The target is a possible transcriptional regulatory protein of the AsnC family, from Bacillota (perhaps one domain of it): MGVEAYRFAVNIEKKENKQAIKEKLLELGGILISEDVCGRINIDFCYEEGIIEVLMENPYEIHKELRGVENISNVKNQLRVYMRIAKPNSEKVIDKLMVLLSDINSYFGIKGILDLITGKKVDICDYTEFKNDFIKAKIEFETFYSGIPYPIKCHEVFPKYREIMGEK
The starting binder is a nanobody, numbered straight along the chain shown: DVQLVESGGGVVQPGGSLRLSCVASGYTRRLHLMGWYRQAPGKEREKVAHIFGSRLTSYADSAKGRFTISRDESKNTVYLQMNSLRPEDTAAYYCRAYDFETSTEYWGQGTLVTVSS

Backbone model:
């Protein structure tokens, strides 16, 4: 359904309220995209290499589309932060992600990372495997949808592809 | 330039303990990922333990429950506490670090651990 996106979730220790976490993410270079009445907060981290799209949800709501790939027993003292990266972005954006995750871990503490495509826990300490998983997904996607420039957001991928192919 | 210097290796009897240290000298940037690999004679180098930042850790199956990685960022030092040592743990132990801001990998020269009666 989001075949253009590489998706994962980061569980962090809930030491502070969601607004304090939002403010720290903005200090780390995030750009606030939206904050709705349901408490959903969208923040983008924009680099030459690509865009990391971050969604903070209400921690007491179960996201039905993602339930099958998460451990439901971990909700009480954690905030789940959803992240996605459009596959046409450069794989070099993964090193930027690791810097971001290092800062998040330093300020809040990371309890775990879940690959939402495979359902597997991601060992961030084994970053080469994680980066290779992104590259594999990118290559598979680009077999069908080549020539899309980066940096790019997930929702822009197919409109941009249609533009490139001359579809108006 | 960054240099990684290991220490704490030696000879110990089975069941004993050792604490390895790795100090990053010449360091002016964050080393986001640090860890330990080992290489026994005639074998390939294998991961033992990694630490990301100050507290997110990962262990090889052979190390779980016996070894503990920790880090003192103020001293640019990573530690490997090795307990309940076995002859199979005999190897050269190497410190590794990675800086994601520069995409640069660093290795130490190694420290020898020998577990024998």
């Amino acid at each position: 359904m989001g075949v253009e996106a590489y998706r994962f979730a980061v569980n962090i220790e809930k030491k502070e309220n969601k607004q304090a976490i939002k403010e720290k993410l903005l200090e780390l270079g995030g750009i606030l995209i939206s904050e709705d009445v349901c408490g959903r907060i969208n923040i983008d981290f924009c680099y030459e290499e690509g865009i990391i799209e971050v969604l903070m949800e209400n921690p007491y709501e179960i996201h039905k589309e993602l339930r099958g790939v998460e451990n439901i027993s971990n909700v009480k003292n954690q905030l789940r932060v959803y992240m996605r990266i459009a596959k046409p972005n450069s794989e070099k954006v993964i090193d930027k992600l690791m810097v971001l995750l290092s800062d998040i871990n330093s300020y809040f503490g990371i309890k775990g990372i879940l690959d939402l495509i495979t359902g597997k826990k991601v060992d961030i300490c084994d970053y080469t495997e994680f980066k290779n998983d992104f590259i594999k997904a990118k290559i598979e996607f680009e077999t069908f949808y080549s020539g899309i420039p980066y940096p790019i957001k997930c929702h822009e991928v197919f409109p941009k592809y249609r533009e490139i192919m001359g579809e108006k | 330039d960054v240099q990684l210097v290991e220490s704490g290796g030696g000879v110990v009897q089975p069941g004993g303990s050792l604490r390895l240290s790795c100090v990053a000298s010449g360091y002016t940037r964050r080393l986001h990922l640090m860890g330990w690999y080992r290489q026994a004679p005639g074998k390939e180098r294998e991961k033992v333990a990694h630490i990301f930042g100050s507290r997110l850790t990962s262990y090889a199956d052979s190390a779980k429950g016996r070894f503990t990685i920790s880090r003192d960022e103020s001293k640019n030092t990573v530690y490997l506490q090795m307990n309940s040592l076995r002859p199979e743990d005999t190897a050269a132990y190497y410190c590794r670090a990675y800086d994601f801001e520069t995409s640069t990998e660093y290795w130490g020269q190694g420290t020898l651990v020998t577990v024998s009666s």

Structures and binding changes alike are computed, not measured: each change reflects how favorably a structure prediction model rates that variant's interface.

## F100Y

Does the F100Y mutant bind the target better or worse than the starting design, which is the first template? Worse; predicted binding drops. F100 sits in the binder's CDR3 loop, where its ring lies against D95, M98 and Y127 on the target's helices. The model can't place Y100 reliably, so none of those contacts can be counted on. The mutation adds only a hydroxyl, and that extra polarity may suit this largely greasy contact poorly. The template keeps F100.

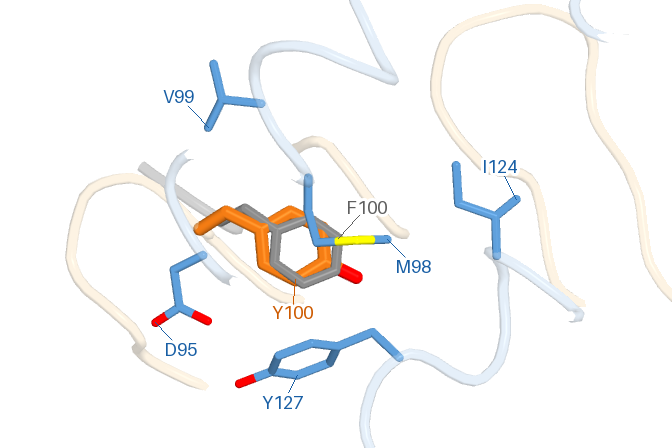
F100Y in close-up, with the old side chain gray, the new one orange and target residues D95, M98, V99, I124 and Y127 blue. Each close-up shows one of several predicted models, with close polar atoms joined by dashes; some don't hold up in repeat predictions, and the text doesn't count them.

## S103N

Is the effect of S103N on affinity positive, negative or null? Positive, by prediction. S103, also in CDR3, hydrogen-bonds to the target's D95. N103 keeps that bond and lies against D95 as well, while the binder's F100 loses its own contact with D95. Asparagine's longer polar side chain plausibly reaches the acid more fully. The template now carries N103.

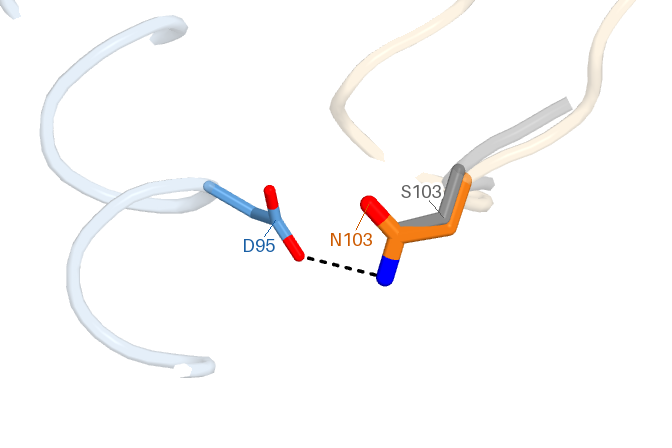
S103N beside target residue D95.

## R55N

What does R55N do to affinity for the target? It raises it, and the predicted gain is large. In the template, R55 of CDR2 forms a salt bridge with the target's E13 but also sits close to K15, which has the same charge. N55 gives up the salt bridge; its side chain hydrogen-bonds to the target's N105 and to the backbone of I110. A short, neutral, polar side chain probably fits better here than a long charged one. N55 joins the template.

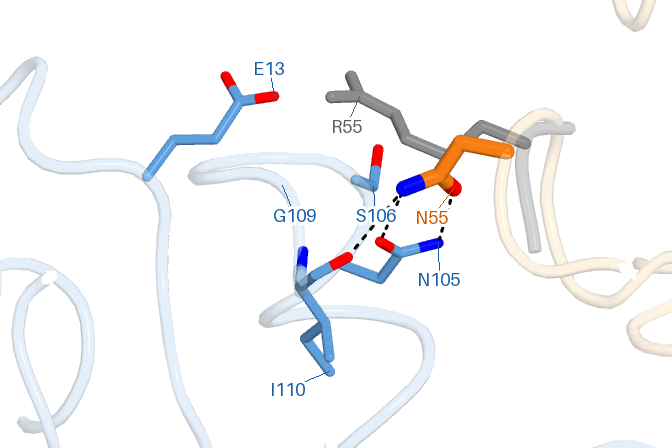
R55N with target residues E13, N105, S106, G109 and I110.

## R96Q + Y98M + T102R

Hypothetically, would R96Q + Y98M + T102R, all in CDR3, make this binder worse at binding the target or better? Better, the model predicts. Only position 98 has a contact to compare: Y98 just grazes the target's Y127, whereas M98 rests firmly against it. Methionine's flexible, greasy side chain may suit that aromatic neighbor. Positions 96 and 102 show no steady contact with the target before or after, and the three mutations come together, so the gain can't be assigned to any one of them. All three are carried forward.

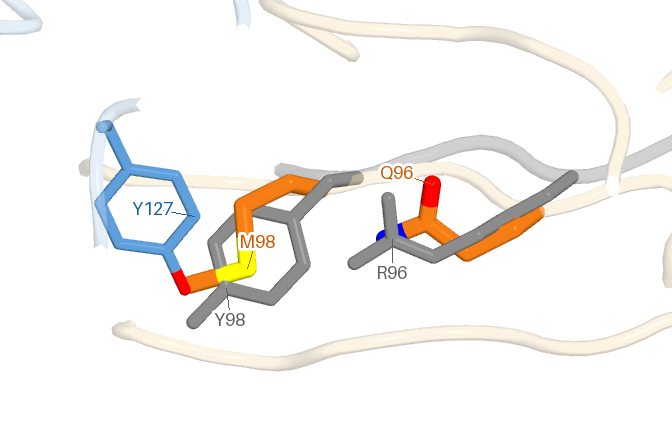
Y98M and R96Q, with target residue Y127.

## N103S

Does N103S, which restores the original serine, bind better or worse than the template? Better; predicted binding improves again. In the current template, N103 has only a marginal contact with the target's D95. S103 hydrogen-bonds to D95. Elsewhere, the binder's F100 regains its contact with D95, and L56 gains one with the target's N105. The smaller serine may simply leave its neighbors more room. Asparagine was favored here earlier, but in a different template, so the preference at this position depends on its surroundings. S103 goes into the template.

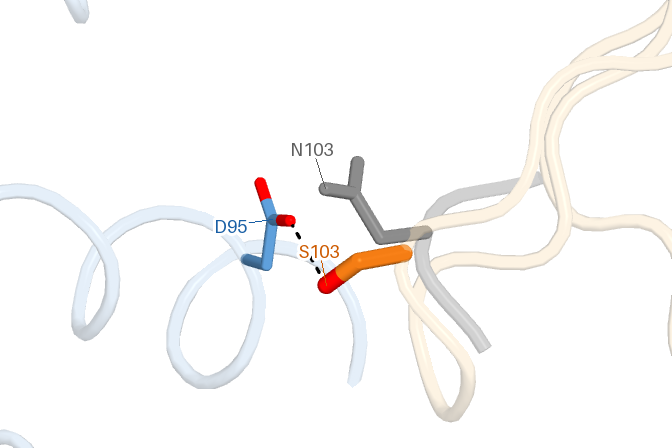
N103S beside target residue D95.

## N55R + M98R + E101T

Is the effect of N55R + M98R + E101T positive, negative or null? Strongly negative, by prediction. R98 actually gains contacts: a salt bridge with the target's D95 and a hydrogen bond to Y127, which it still lies against. R55, though, loses the hydrogen bond to the target's N105 and makes only marginal contacts, and T101 merely grazes V99, where E101 sat firmly. New charge pairing at 98 evidently doesn't make up for the whole set, but the blame can't be divided among the three. The template is unchanged.

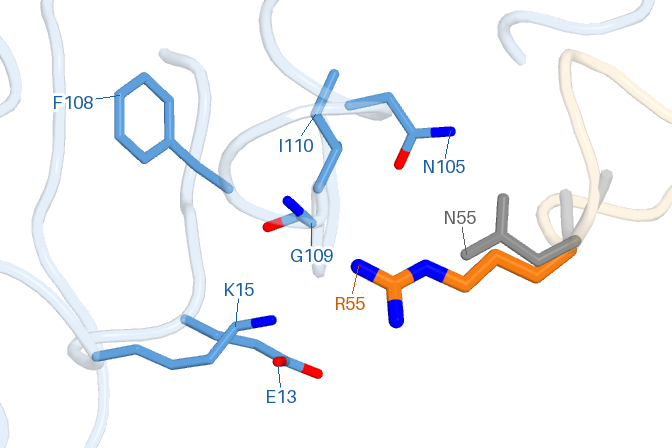
N55R with target residues E13, K15, N105, F108, G109 and I110.

## R30S + F52P + M98L

What does R30S + F52P + M98L do to affinity? It lowers it, and by a large predicted margin. In the template, R30 of CDR1 pairs with the target's D103, F52 of CDR2 lies against M98, L101, S102 and I124, and the binder's M98 rests on Y127. None of the three replacements is placed reliably. Losing the large ring at 52 may matter, since proline covers far less surface, but this mutant can't separate the three. The template stays as it was.

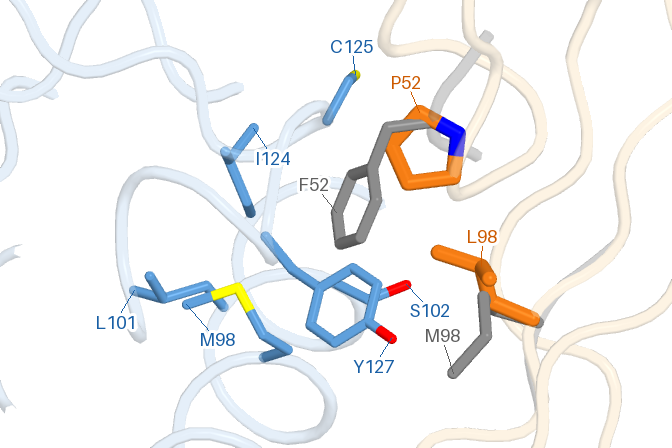
F52P and M98L with target residues M98, L101, S102, I124, C125 and Y127.

## M98F

Hypothetically, would M98F make this binder worse at binding the target or better? Neither; predicted binding is about the same. F98 lies against the target's Y127 just as M98 does. Both side chains are large and greasy, which probably explains why they are interchangeable here. The template keeps M98.

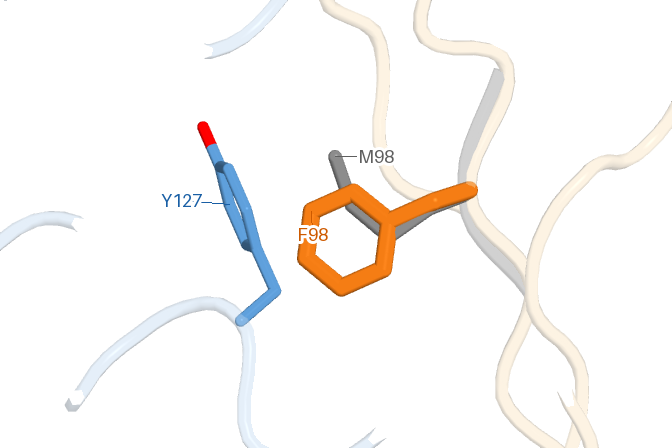
M98F beside target residue Y127.

## N55Y

Does the N55Y mutant bind better or worse than the template? Much worse, by prediction. The contacts don't explain it: Y55 keeps the hydrogen bond to the target's N105 and adds one to the backbone of I110. Tyrosine is much bulkier than asparagine, and that size may be the trouble, though the contacts alone don't show it. N55 stays.

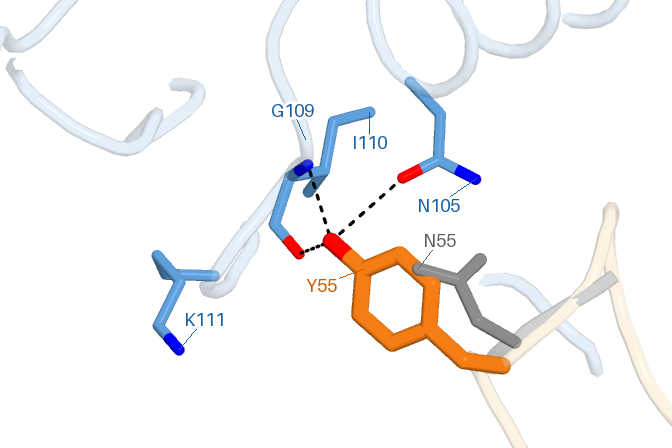
N55Y with target residues N105, G109, I110 and K111.

## F52N

Is the effect of F52N positive, negative or null? Negative, with a large predicted loss. F52 lies against the target's M98, L101, S102 and I124; N52 has no reliable placement. A small polar side chain probably can't replace a broad aromatic ring on this mostly greasy patch. Because this mutation stands alone, it shows that changing F52 can be enough for a large predicted loss. F52 remains in the template.

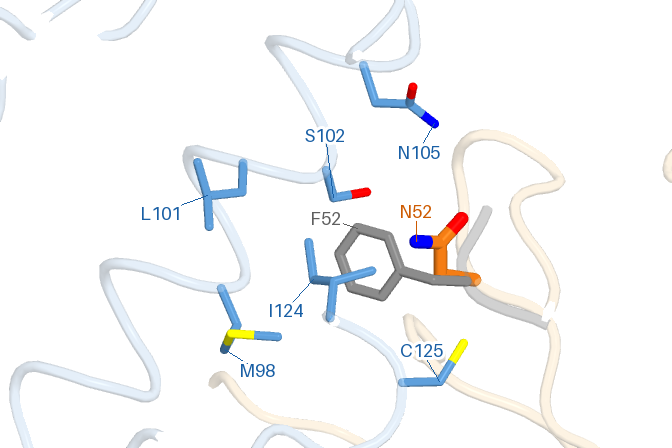
F52N, laid onto the earlier design's pose, with target residues M98, L101, S102, N105, I124 and C125.

## N55R + S58N + M98Y

What does N55R + S58N + M98Y do to affinity? It lowers it a great deal, the model predicts. R55 trades the hydrogen bond to the target's N105 for a salt bridge with E13. N58, in CDR2, keeps S58's hydrogen bond to D123 and its contact with C125, and also lies against D123. Y98 still rests on Y127, but F100 loses its contact with D95. A long charged side chain at 55 again appears in a poor mutant, though it is never tested alone in this template. None of the three is kept.

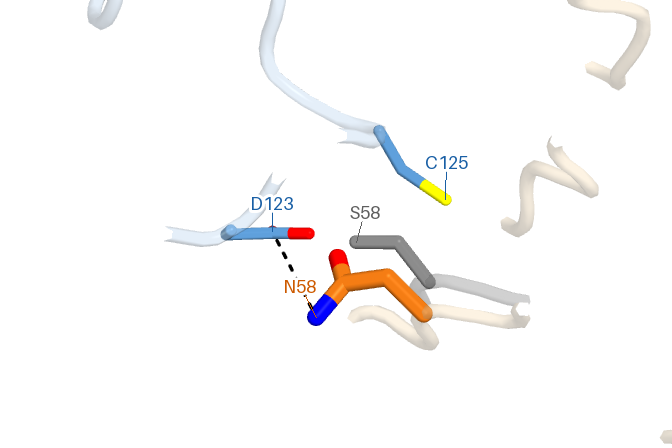
S58N with target residues D123 and C125.

## T57I

Hypothetically, would T57I make this binder worse or better? Neither worse nor better, by prediction. T57 of CDR2 only brushes the target's C125, and so does I57. With so little contact at stake, swapping a polar side chain for a greasy one probably has little to act on. The template keeps T57.

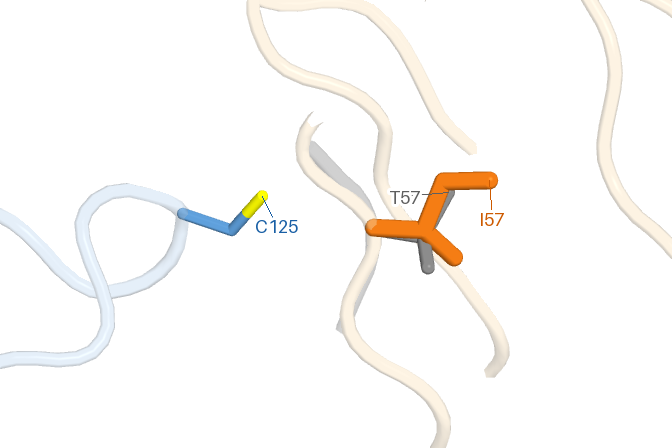
T57I beside target residue C125.

## I51K + L56F + E101Y

Does the I51K + L56F + E101Y mutant bind better or worse than the template? Far worse, by prediction. F56 keeps all of L56's contacts with the target's N105, I110 and I124, and K51 touches C125 as lightly as I51 did. Y101, however, only skims K96 and V99, where E101 lay against V99, and the binder's H50 loses its contact with C125. Added bulk may disturb the fit, but no single mutation can be held responsible. The template is unchanged.

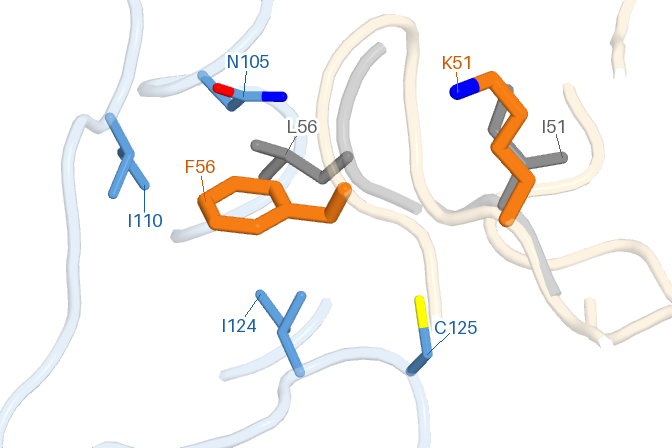
L56F and I51K with target residues N105, I110, I124 and C125.

## H32N + L56G + F100L

Is the effect of H32N + L56G + F100L positive, negative or null? Negative, and the predicted loss is large. The template's H32 lies against the target's S102, L56 against N105, I110 and I124, and F100 against D95, M98 and Y127. The model places none of the replacements reliably. All three are smaller, so lost surface coverage is a likely reason, with the shares unknown. The template holds.

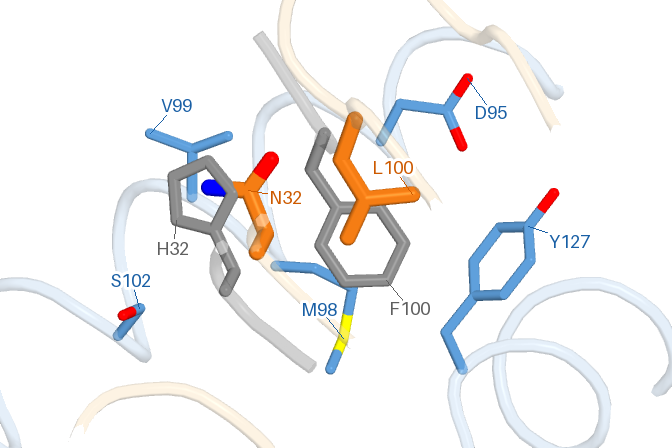
F100L and H32N with target residues D95, M98, V99, S102 and Y127.

## R30Y

What does R30Y do to affinity? It leaves it about unchanged, by prediction. R30 forms a salt bridge with the target's D103, while Y30 only brushes S102. That salt bridge probably contributes little to the predicted binding. R30 stays in the template.

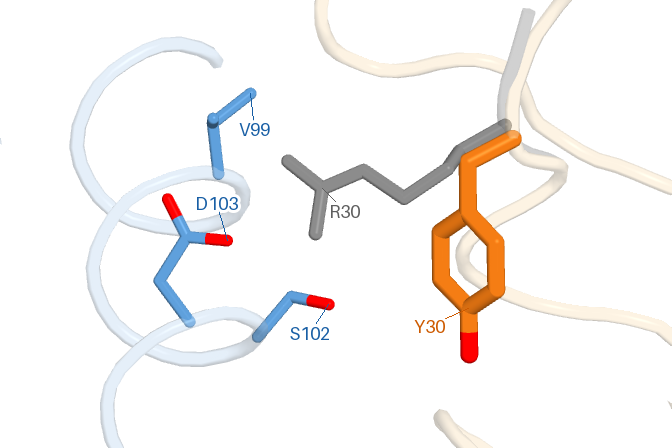
R30Y with target residues V99, S102 and D103.

## S58R

Hypothetically, would S58R make this binder worse at binding the target or better? Worse, the model predicts. S58 hydrogen-bonds to the target's D123 and lies against C125. R58 still touches both and forms a salt bridge with D123, so the contacts don't explain the loss; arginine's much greater size is one possible reason. The template keeps S58.

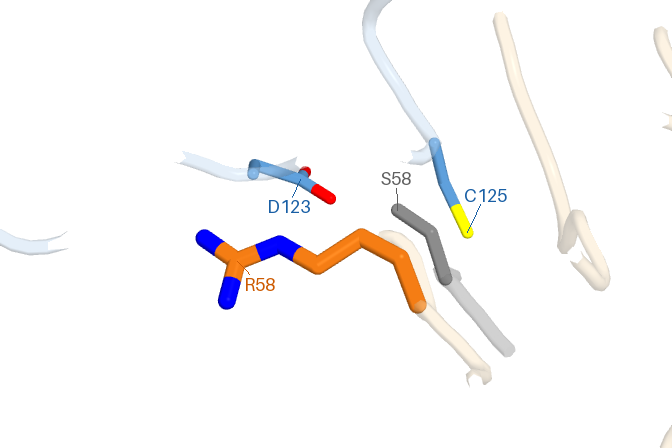
S58R with target residues D123 and C125.

## Which design comes out best?

The best is the template as it stands, predicted to bind far better than the start. It differs by R55N, R96Q, Y98M and T102R, with serine back at 103: DVQLVESGGGVVQPGGSLRLSCVASGYTRRLHLMGWYRQAPGKEREKVAHIFGSNLTSYADSAKGRFTISRDESKNTVYLQMNSLRPEDTAAYYCQAMDFERSTEYWGQGTLVTVSS

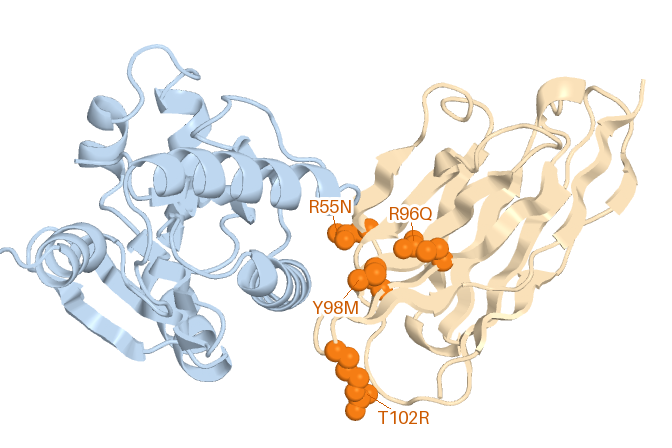
The whole final complex, target pale blue and binder pale orange, with side chains that differ from the start as orange spheres.

## What does this target want from a binder?

The predictions favor a large aromatic ring at 52, lying against the target's M98, L101, S102 and I124, and phenylalanine at 100, against D95, M98 and Y127. Tyrosine at 100 is unfavorable even alone; leucine there is tested only in a poor trio. At 55 they favor asparagine, near the target's N105. Tyrosine fails there despite good contacts, and arginine loses to asparagine in the early template and recurs in poor combinations.

At 58, small, polar serine suits D123 and C125 better than arginine. At 103, serine works beside D95 in the final design, though asparagine was favored earlier. At 98, methionine or phenylalanine serves equally well against Y127. L56 and E101 are probably best left alone, but their replacements were tested only in combinations. Positions 30 and 57 tolerate the single changes tried.

Above all, the predictions warn against trading a good fit for an extra charge pair or hydrogen bond: a new contact in the model doesn't guarantee better predicted binding.